The target is a type II toxin-antitoxin system RelE/ParE family toxin from Spirosoma.

Target sequence: MAGSQKIIVTASAEADLQKIIEFLEENWSLELAIRFINSYYHKLDLIESMPGVGFLSLKDSKVRKVKIDKYNILCYEVSDETISILRILDTRSDPDSNPY

Starting nanobody, numbered sequentially along the chain: QVQLVESGGGSVQAGGSLRLSCAASGQSILTLDFGWFRQAPGKEREGVAALNALRGSTYYADSVKGRFTVSLDNAKNTVYLQMNSLKPEDTALYYCAASFTVYNLSLDNFNGSYWGQGTQVTVSA

Structure prediction before any mutation:
């Protein structure tokens, strides 16, 4: 059975989450912050059950990407024992500045 | 910026109960994951319990399962640790900590972004 790997959220991804959540709560609303968090959880649930669901990064073939929502892309890597959540990047950012 | 203030510590005899509070300010508790940790003199800090408010998930160390319960009150922006059937080995400085949405709550891998100053719990025989 596939999907037995443990999801690990890296410090870099946690910092990305903090920035997004604080921005939404401070500049928009708690409701929008919660909606983002629920979308993030939904994608992690999907990744946990289907680790290969994300498309491969052209910059790093070990890294997969999946959209959380219109503005946010989640970057992750699958290994034998873990699924590492690496970054959450802005879909509107300059592609040359993105690590993946 | 999130600030966490613990309260509710004190001295009780074995078999007694205490409820610890972790009042958060600066951000809604619904956007955070919480952990309760404790450190006895001469020992390493250890995880006690964890809570994800949005998913309703809780986790407990084996040493406290069945005796301790985490809960929240969103209106007060506060997380609680109810401690029942207290034992002398529960004596420690108790901290609450918050982190941003780690998904797989684990007492071993909790990376707290914010920590309280702690509240002392002393359980006498």
């Amino acid at each position: 059975m596939a999907g037995s790997q443990k999801i690990i959220v890296t410090a870099s991804a946690e910092a990305d989450l903090q920035k997004i959540i604080e921005f939404l709560e401070e500049n928009w609303s708690l409701e929008l912050a919660i909606r983002f968090i629920n979308s993030y959880y939904h994608k992690l649930d999907l990744i946990e059950s289907m680790p290969g669901v994300g498309f491969l990064s052209l910059k790093d073939s070990k890294v997969r990407k999946v959209k959380i929502d219109k503005y946010n892309i989640l970057c992750y890597e699958v290994s034998d024992e873990t699924i590492s959540i690496l970054r959450i990047l802005d879909t509107r950012s300059d592609p040359d500045s993105n690590p993946y | 910026q999130v600030q966490l203030v613990e309260s509710g510590g004190g001295s009780v005899q074995a078999g007694g109960s205490l409820r610890l509070s972790c009042a958060a300010s600066g951000q809604s508790i619904l956007t955070l994951d919480f952990g309760w940790f404790r450190q006895a003199p001469g020992k390493e800090r250890e995880g006690v319990a964890a809570l994800n408010a949005l998913r309703g998930s809780t986790y407990y160390a084996d040493s406290v399962k069945g005796r301790f319960t985490v809960s929240l009150d969103n209106a007060k922006n506060t997380v609680y640790l109810q401690m029942n059937s207290l034992k002398p080995e529960d004596t420690a400085l108790y901290y609450c900590a918050a982190s941003f949405t780690v998904y797989n709550l684990s007492l071993d891998n909790f990376n707290g972004s914010y920590w309280g100053q702690g509240t002392q719990v002393t359980v006498s025989a």

All structures and outcomes here are computed, and none has been confirmed by experiment.

Introduced into the starting binder, L30V, T101P, N111G and S113K are predicted to be a neutral change for binding. In CDR3, P101 trades packing on target Y40 for I21, and K113 hydrogen-bonds to target Q18. In CDR1, V30 adds contact with the target's L30. However, binder N104 loses its hydrogen bond to the backbone of target I7, so gains and losses may cancel. The starting design stays.

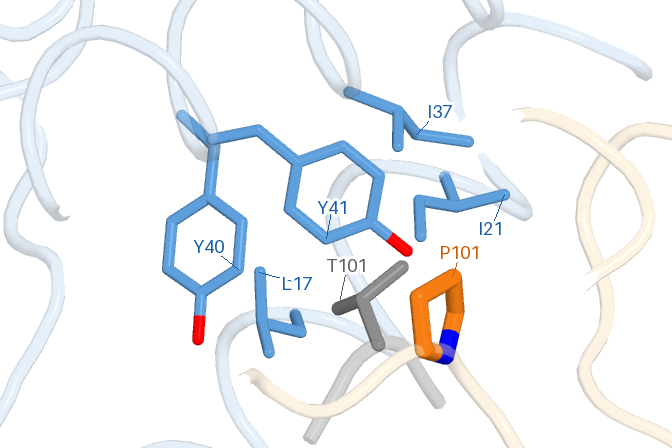
T101P is shown near target I21, I37, Y40 and Y41, with the old side chain gray, the new one orange and target residues blue. Here and below, any dashes link polar atoms that lie close in one sampled model; the discussion ignores those that don't recur across predictions.

With L30I, L54I and F100P, the takeaway is that predicted binding improves. I30 touches target L30 as well as I34, and I54 in CDR2 extends from target I34 and I37 to N38 and Y41. Branched aliphatic side chains plausibly suit this largely hydrophobic helix face. P100 keeps only target Q18 of the phenylalanine's partners, but the pose shifts and the backbones of binder T101 and V102 bond to target Q18 and Y41, respectively. No edit can be credited alone, and all three are carried forward.

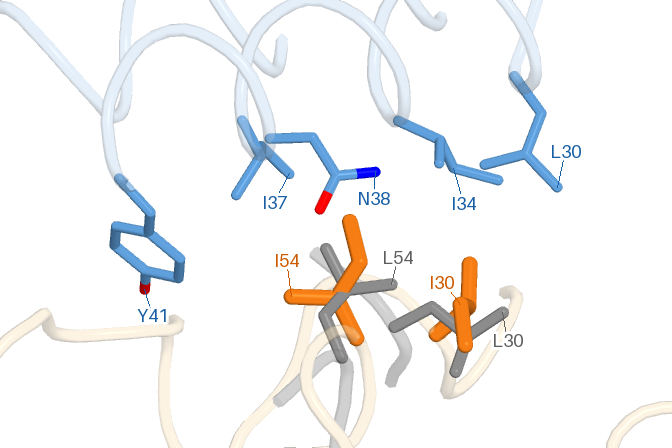
L54I and L30I are shown with target L30, I34, I37, N38 and Y41.

Against the target, the variant with I54M, V102A and Y103W is predicted to perform far worse than the best design so far. Binder Y103 in CDR3 packs against target I7, Y41 and L44 and hydrogen-bonds to D45 and E48. Tryptophan keeps the packing but lacks the hydroxyl and loses those bonds, a likely cost. M54 also gives up target N38, and A102 gives up target E14.

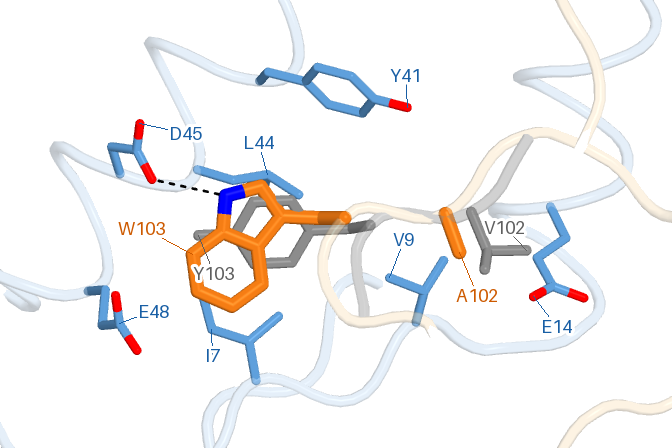
Y103W and V102A are shown with target I7, E14, Y41, L44, D45 and E48.

With I54A, Y103F and N104G installed, the nanobody is expected to be a far inferior binder. It cannot be placed reliably on the target, so the new contacts are unknown. Chemically, the edits remove most of a hydrophobic side chain, the hydroxyl facing target D45 and E48, and the asparagine that bonds to the backbone of target I7.

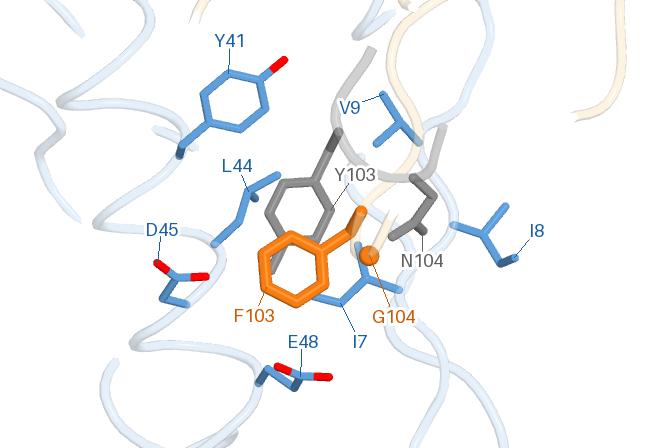
Y103F and N104G are shown near target I7, Y41, L44, D45 and E48.

Computationally, the binder carrying S28D, I54V, R55L and Y103W compares very unfavorably with the best design so far. Again no dependable pose emerges. Leucine cannot replace the salt bridge from binder R55 in CDR2 to target D45, and Y103W removes the hydroxyl near the same acid, so that patch may be left without partners.

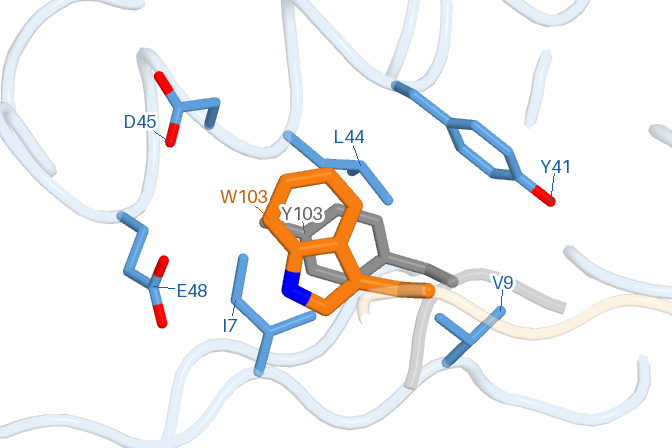
Y103W is shown near target I7, Y41, L44, D45 and E48.

If P100H and Y103I are applied, predicted binding drops sharply. I103 still touches target I7 and L44 but loses Y41 and the bonds to D45 and E48. H100 adds contact with target I21, while binder T101 loses its hydrogen bonds to target Q18 and Y41. Hydrophobic contact alone seems an inadequate substitute for the tyrosine.

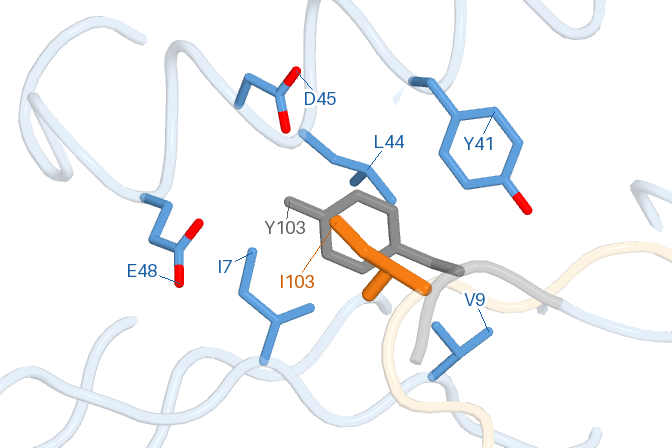
Y103I is shown with target I7, Y41, L44, D45 and E48.

Introduced together, L32F, T101L, N104R and S113K are a predicted improvement for binding. R104 exchanges the bond to the backbone of target I7 for a salt bridge with E48, putting positive charge beside the acidic patch. L101 stays against target I37, giving up the hydrogen bonds to Q18 and Y41. F32 only grazes target Q18, K113 makes no lasting contact, and binder S28 gains hydrogen bonds to target E25. The salt bridge is a plausible, though untested, cause. All four edits are carried forward.

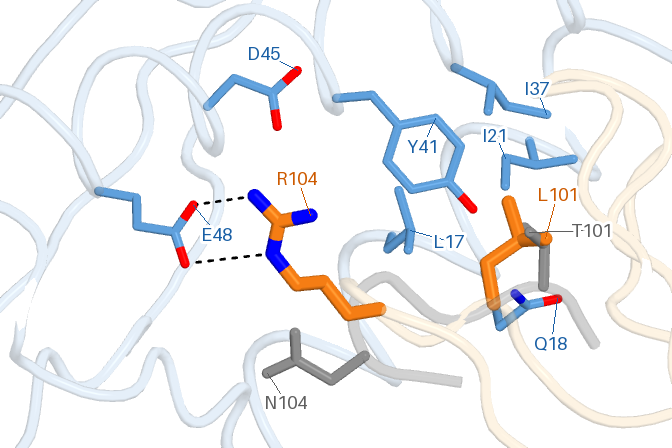
T101L and N104R are shown with target Q18, I37, Y41, D45 and E48.

For I30L, R55N, L101F and R104I, the modelled result is that binding deteriorates severely. No reliable pose is found. The variant removes the arginines that pair with target D45 and E48, which may explain the loss, though the other edits could contribute.

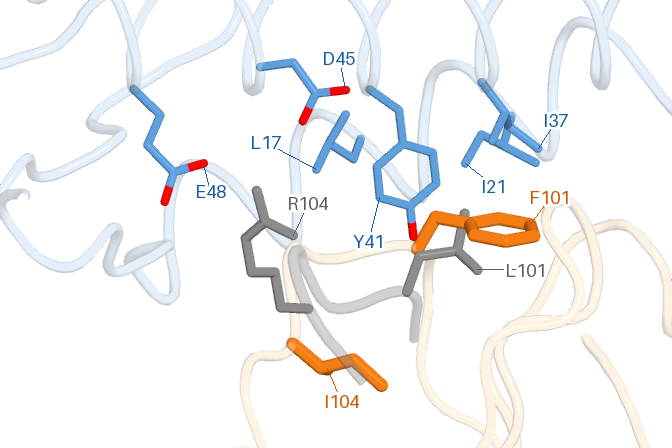
L101F and R104I are shown near target I21, I37, Y41, D45 and E48.

The variant with R55Q and Y103P is computed to perform far worse than the best design so far. Q55 still lies against target Y41 but, being neutral, forms no salt bridge with D45. P103 touches target I7, V9 and L44 and bonds to neither D45 nor E48. Both positions thus keep some packing while losing their polar partners, and CDR1 contacts rearrange as well.

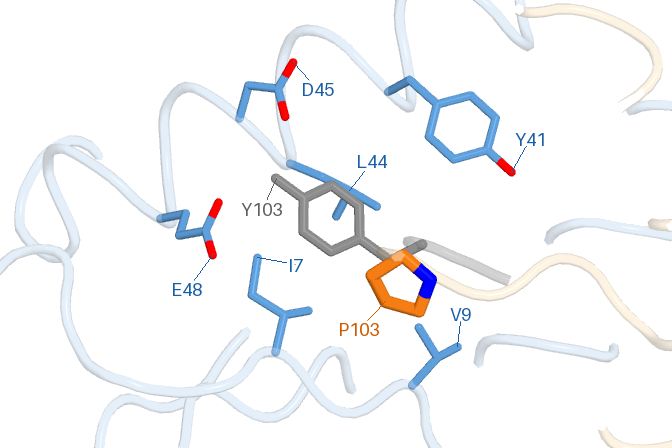
Y103P is shown with target I7, V9, L44, D45 and E48.

With I30K and P100I in place, the prediction is a much weaker binder. The pose is too uncertain to read contacts from. Lysine brings charge to a position that rests on target L30 and I34, and isoleucine releases the backbone restraint that proline gives CDR3. Either could be responsible.

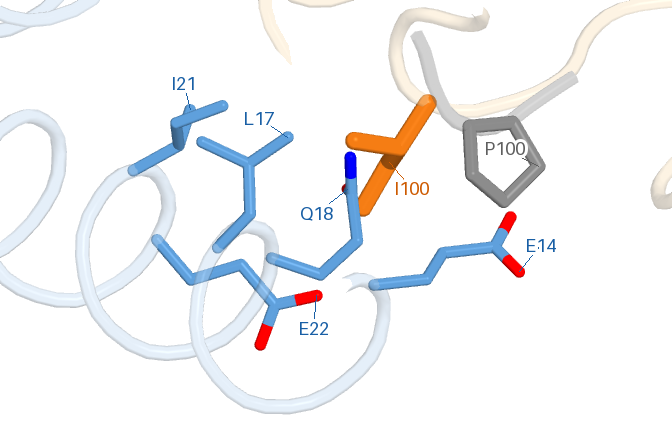
P100I is shown near target E14, Q18, I21 and E22, with the variant laid onto the earlier design's pose.

In the calculation, the binder carrying T31V, I54V and R55S binds much less favorably than the best design so far. V31 in CDR1 keeps target I21 but loses I37, the shorter V54 keeps I37 but loses I34 and Y41, and S55 has no stable contact. Thinner coverage of the helix and the missing salt bridge to target D45 probably add up.

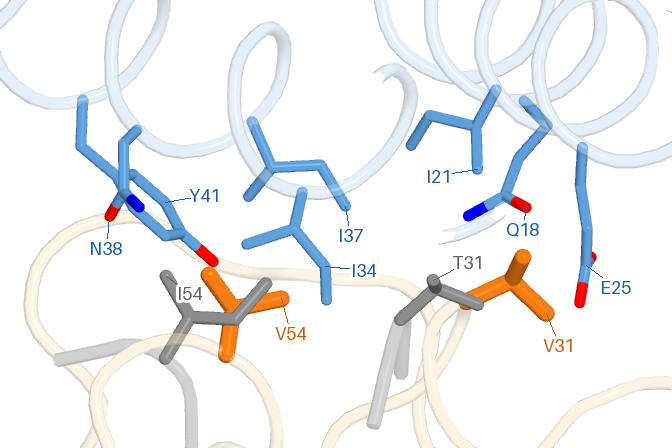
I54V and T31V are shown with target I21, I34, I37 and Y41.

Applying T31L, F32L, Y103W and R104N makes predicted binding go down. L31 leaves target I37 but spreads over I21, E25, L30 and A33, while L32 is out of contact. W103 packs well without the tyrosine's hydrogen bonds, and N104 loses the salt bridge to target E48. The decline is milder than in the earlier tryptophan variants, perhaps because L31 compensates or because binder I54 is retained.

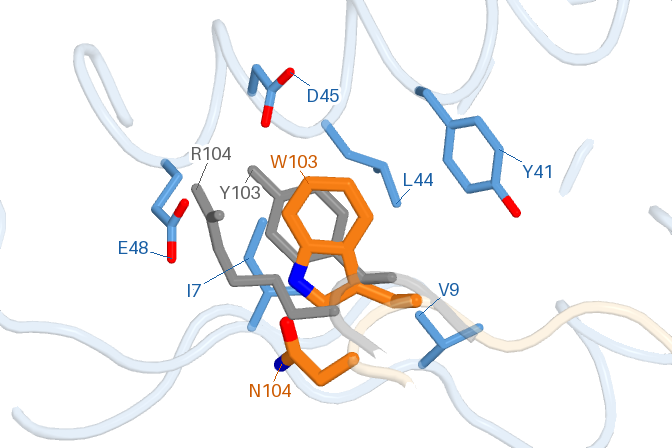
Y103W and R104N are shown with target I7, Y41, L44, D45 and E48.

In this binder, L101F and V102I make a neutral change to predicted binding. F101 extends from target I37 to I21 and Y41, whereas I102 loses the backbone hydrogen bond to target Y41. There appears to be room for a ring at position 101, but the pair brings no net gain and is not carried forward.

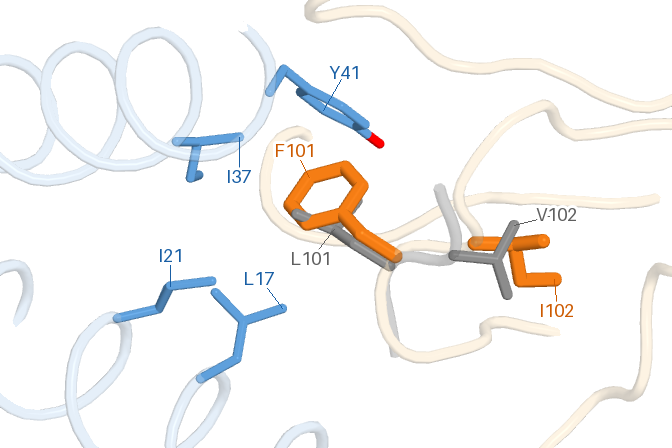
L101F and V102I are shown with target L17, I21, I37 and Y41.

The takeaway for I30V, D33L and Y103H is that predicted binding deteriorates badly. V30 keeps the isoleucine's contacts, and L33, like the aspartate, only brushes target Y41. The larger change is H103, which leaves target I7, L44, D45 and E48 for V9, E14 and a backbone bond to Y41. A smaller polar ring apparently does not hold the tyrosine's site.

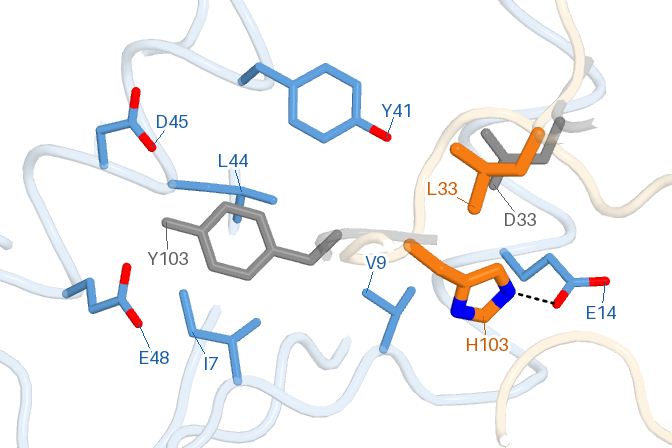
Y103H and D33L are shown with target V9, E14, Y41, D45 and E48.

Against the target, the variant with Q27T, S28R, R55I and P100K is expected to perform far worse than the best design so far. R28 forms salt bridges with target E25 and E26, and K100 with target E14. However, I55 cannot pair with target D45, T27 loses target E22, and the pose shifts, taking binder I30 and I54 off target I34. New charge pairs elsewhere do not seem to repay these losses.

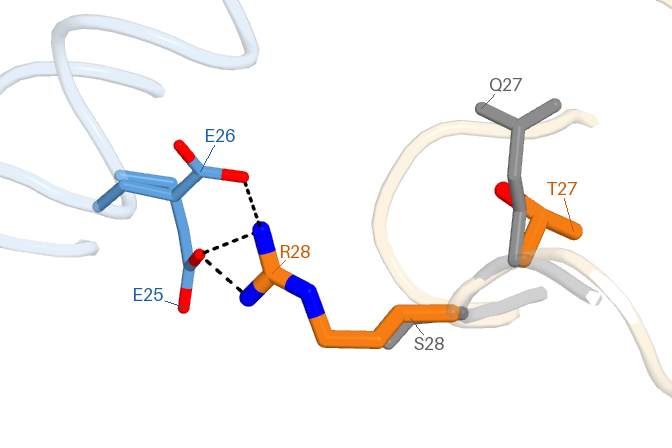
S28R and Q27T are shown with target E25 and E26, with the old binder laid onto the new pose.

With I30Y, F32L and N52R installed, the design is modelled as a far poorer binder. Y30 keeps target L30 but loses I34, and L32 makes no contact. In CDR2, R52 preserves the asparagine's hydrogen bond to target Y41 and adds packing, yet binder R55 loses its salt bridge to target D45. The longer side chain may disturb its neighbor.

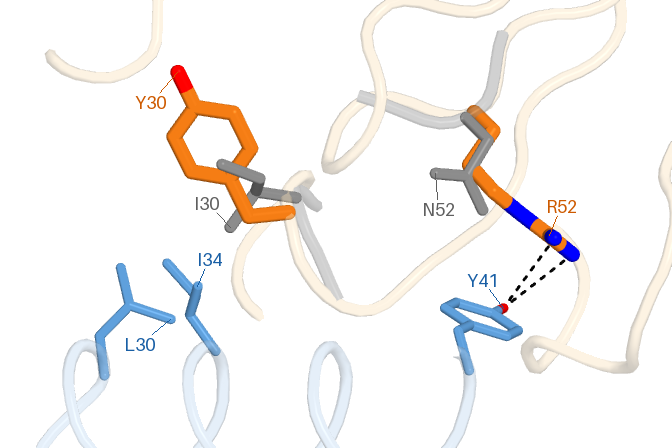
I30Y and N52R are shown with target L30, I34 and Y41.

Computationally, the binder carrying N52I and L101I falls far short of the best design so far. I101 adds target I21 and Y40 to its contact with I37, but the nonpolar I52 cannot hydrogen-bond to target Y41. Binder Y103 also loses its bond to the backbone of target D45, though that happened in the neutral L101F and V102I variant too. Position 52 is therefore the likelier source of the loss.

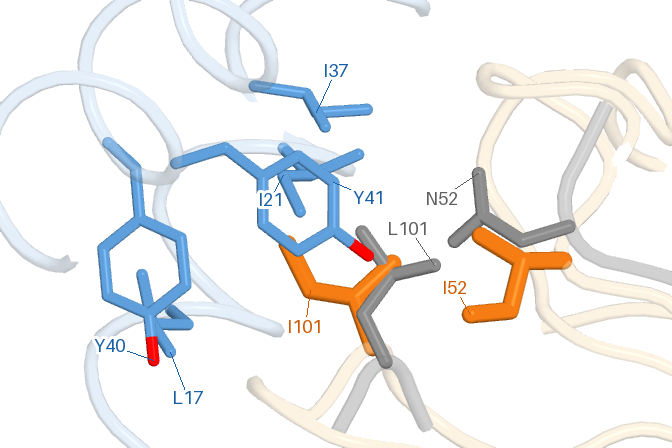
L101I and N52I are shown with target I21, I37, Y40 and Y41.

If F32Y, N52D and Y103R are applied, predicted binding falls steeply. R103 forms salt bridges with target D45 and E48 but leaves I7, D52 loses target Y41, and Y32 remains marginal. The pose shifts, and CDR1 loses contacts with target L30 and I34. Matching the acids' charge is not enough in this combination, perhaps because the tyrosine ring and the asparagine help set the pose.

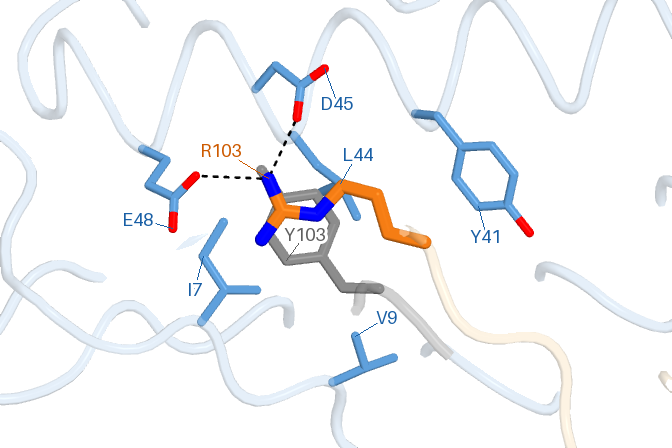
Y103R is shown with target I7, Y41, L44, D45 and E48.

Introduced into the binder, F34L and S99G are an improvement for predicted binding. Neither position, in CDR1 and CDR3 respectively, holds a steady target contact before or after, so direct contacts do not explain the gain. A smaller side chain and a more flexible backbone may let the loops settle differently. Both edits are carried forward.

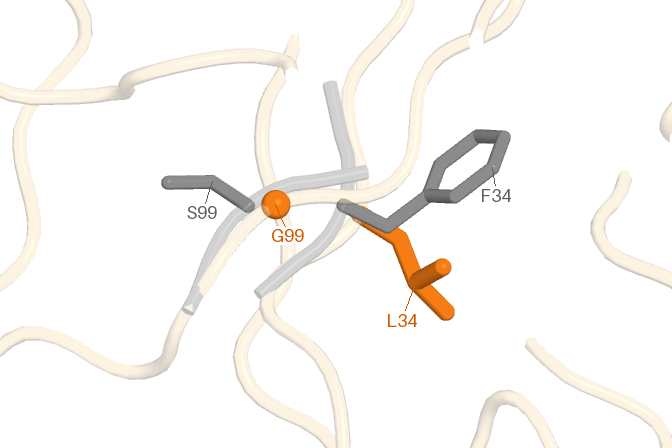
F34L and S99G are shown, with no target residue close enough to be drawn.

This last variant is the best overall, with a confidently modelled interface and predicted binding far better than the start. It carries L30I, L32F, F34L, L54I, S99G, F100P, T101L, N104R and S113K.

Final sequence: QVQLVESGGGSVQAGGSLRLSCAASGQSIITFDLGWFRQAPGKEREGVAALNAIRGSTYYADSVKGRFTVSLDNAKNTVYLQMNSLKPEDTALYYCAAGPLVYRLSLDNFNGKYWGQGTQVTVSA

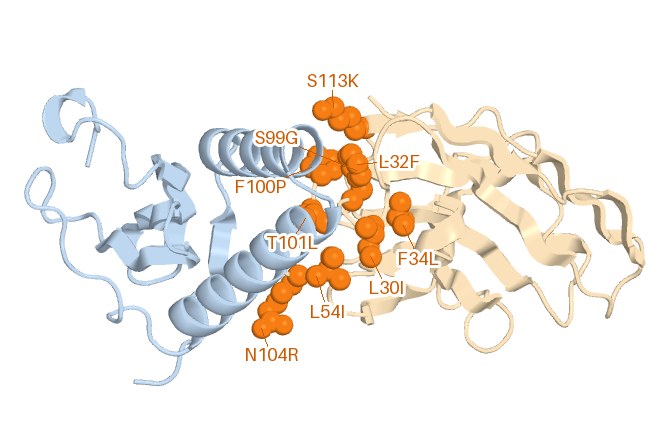
The whole final complex is shown with the target pale blue, the binder pale orange and side chains that differ from the start as orange spheres.

The predictions favor a binder that covers the target's hydrophobic helical surface and satisfies its acidic D45 and E48. Because edits always came in groups, the evidence for any one position is indirect. It is strongest for binder Y103, whose ring packs among target I7, Y41 and L44 while the residue hydrogen-bonds to D45 and E48. Every variant replacing it fares worse. The same holds for binder R55, which pairs with target D45, and N52, which bonds to target Y41. Arginine at binder position 104, opposite target E48, is also favored.

On the hydrophobic side, the predictions favor isoleucine at binder positions 30 and 54 and threonine at 31, together covering target I21, L30, I34 and I37. Binder S28 supplies hydrogen bonds to target E25. In CDR3, proline is preferred at 100 and the backbone of V102 bonds to target Y41, while 101 takes leucine and tolerates phenylalanine alongside V102I. Positions out of contact, such as binder 34 and 99, can also matter. The changes to avoid are replacing Y103 or N52, removing the charge at 55, shortening 54, placing a charged or bulky residue at 30, and trading the established contacts for extra packing or salt bridges elsewhere.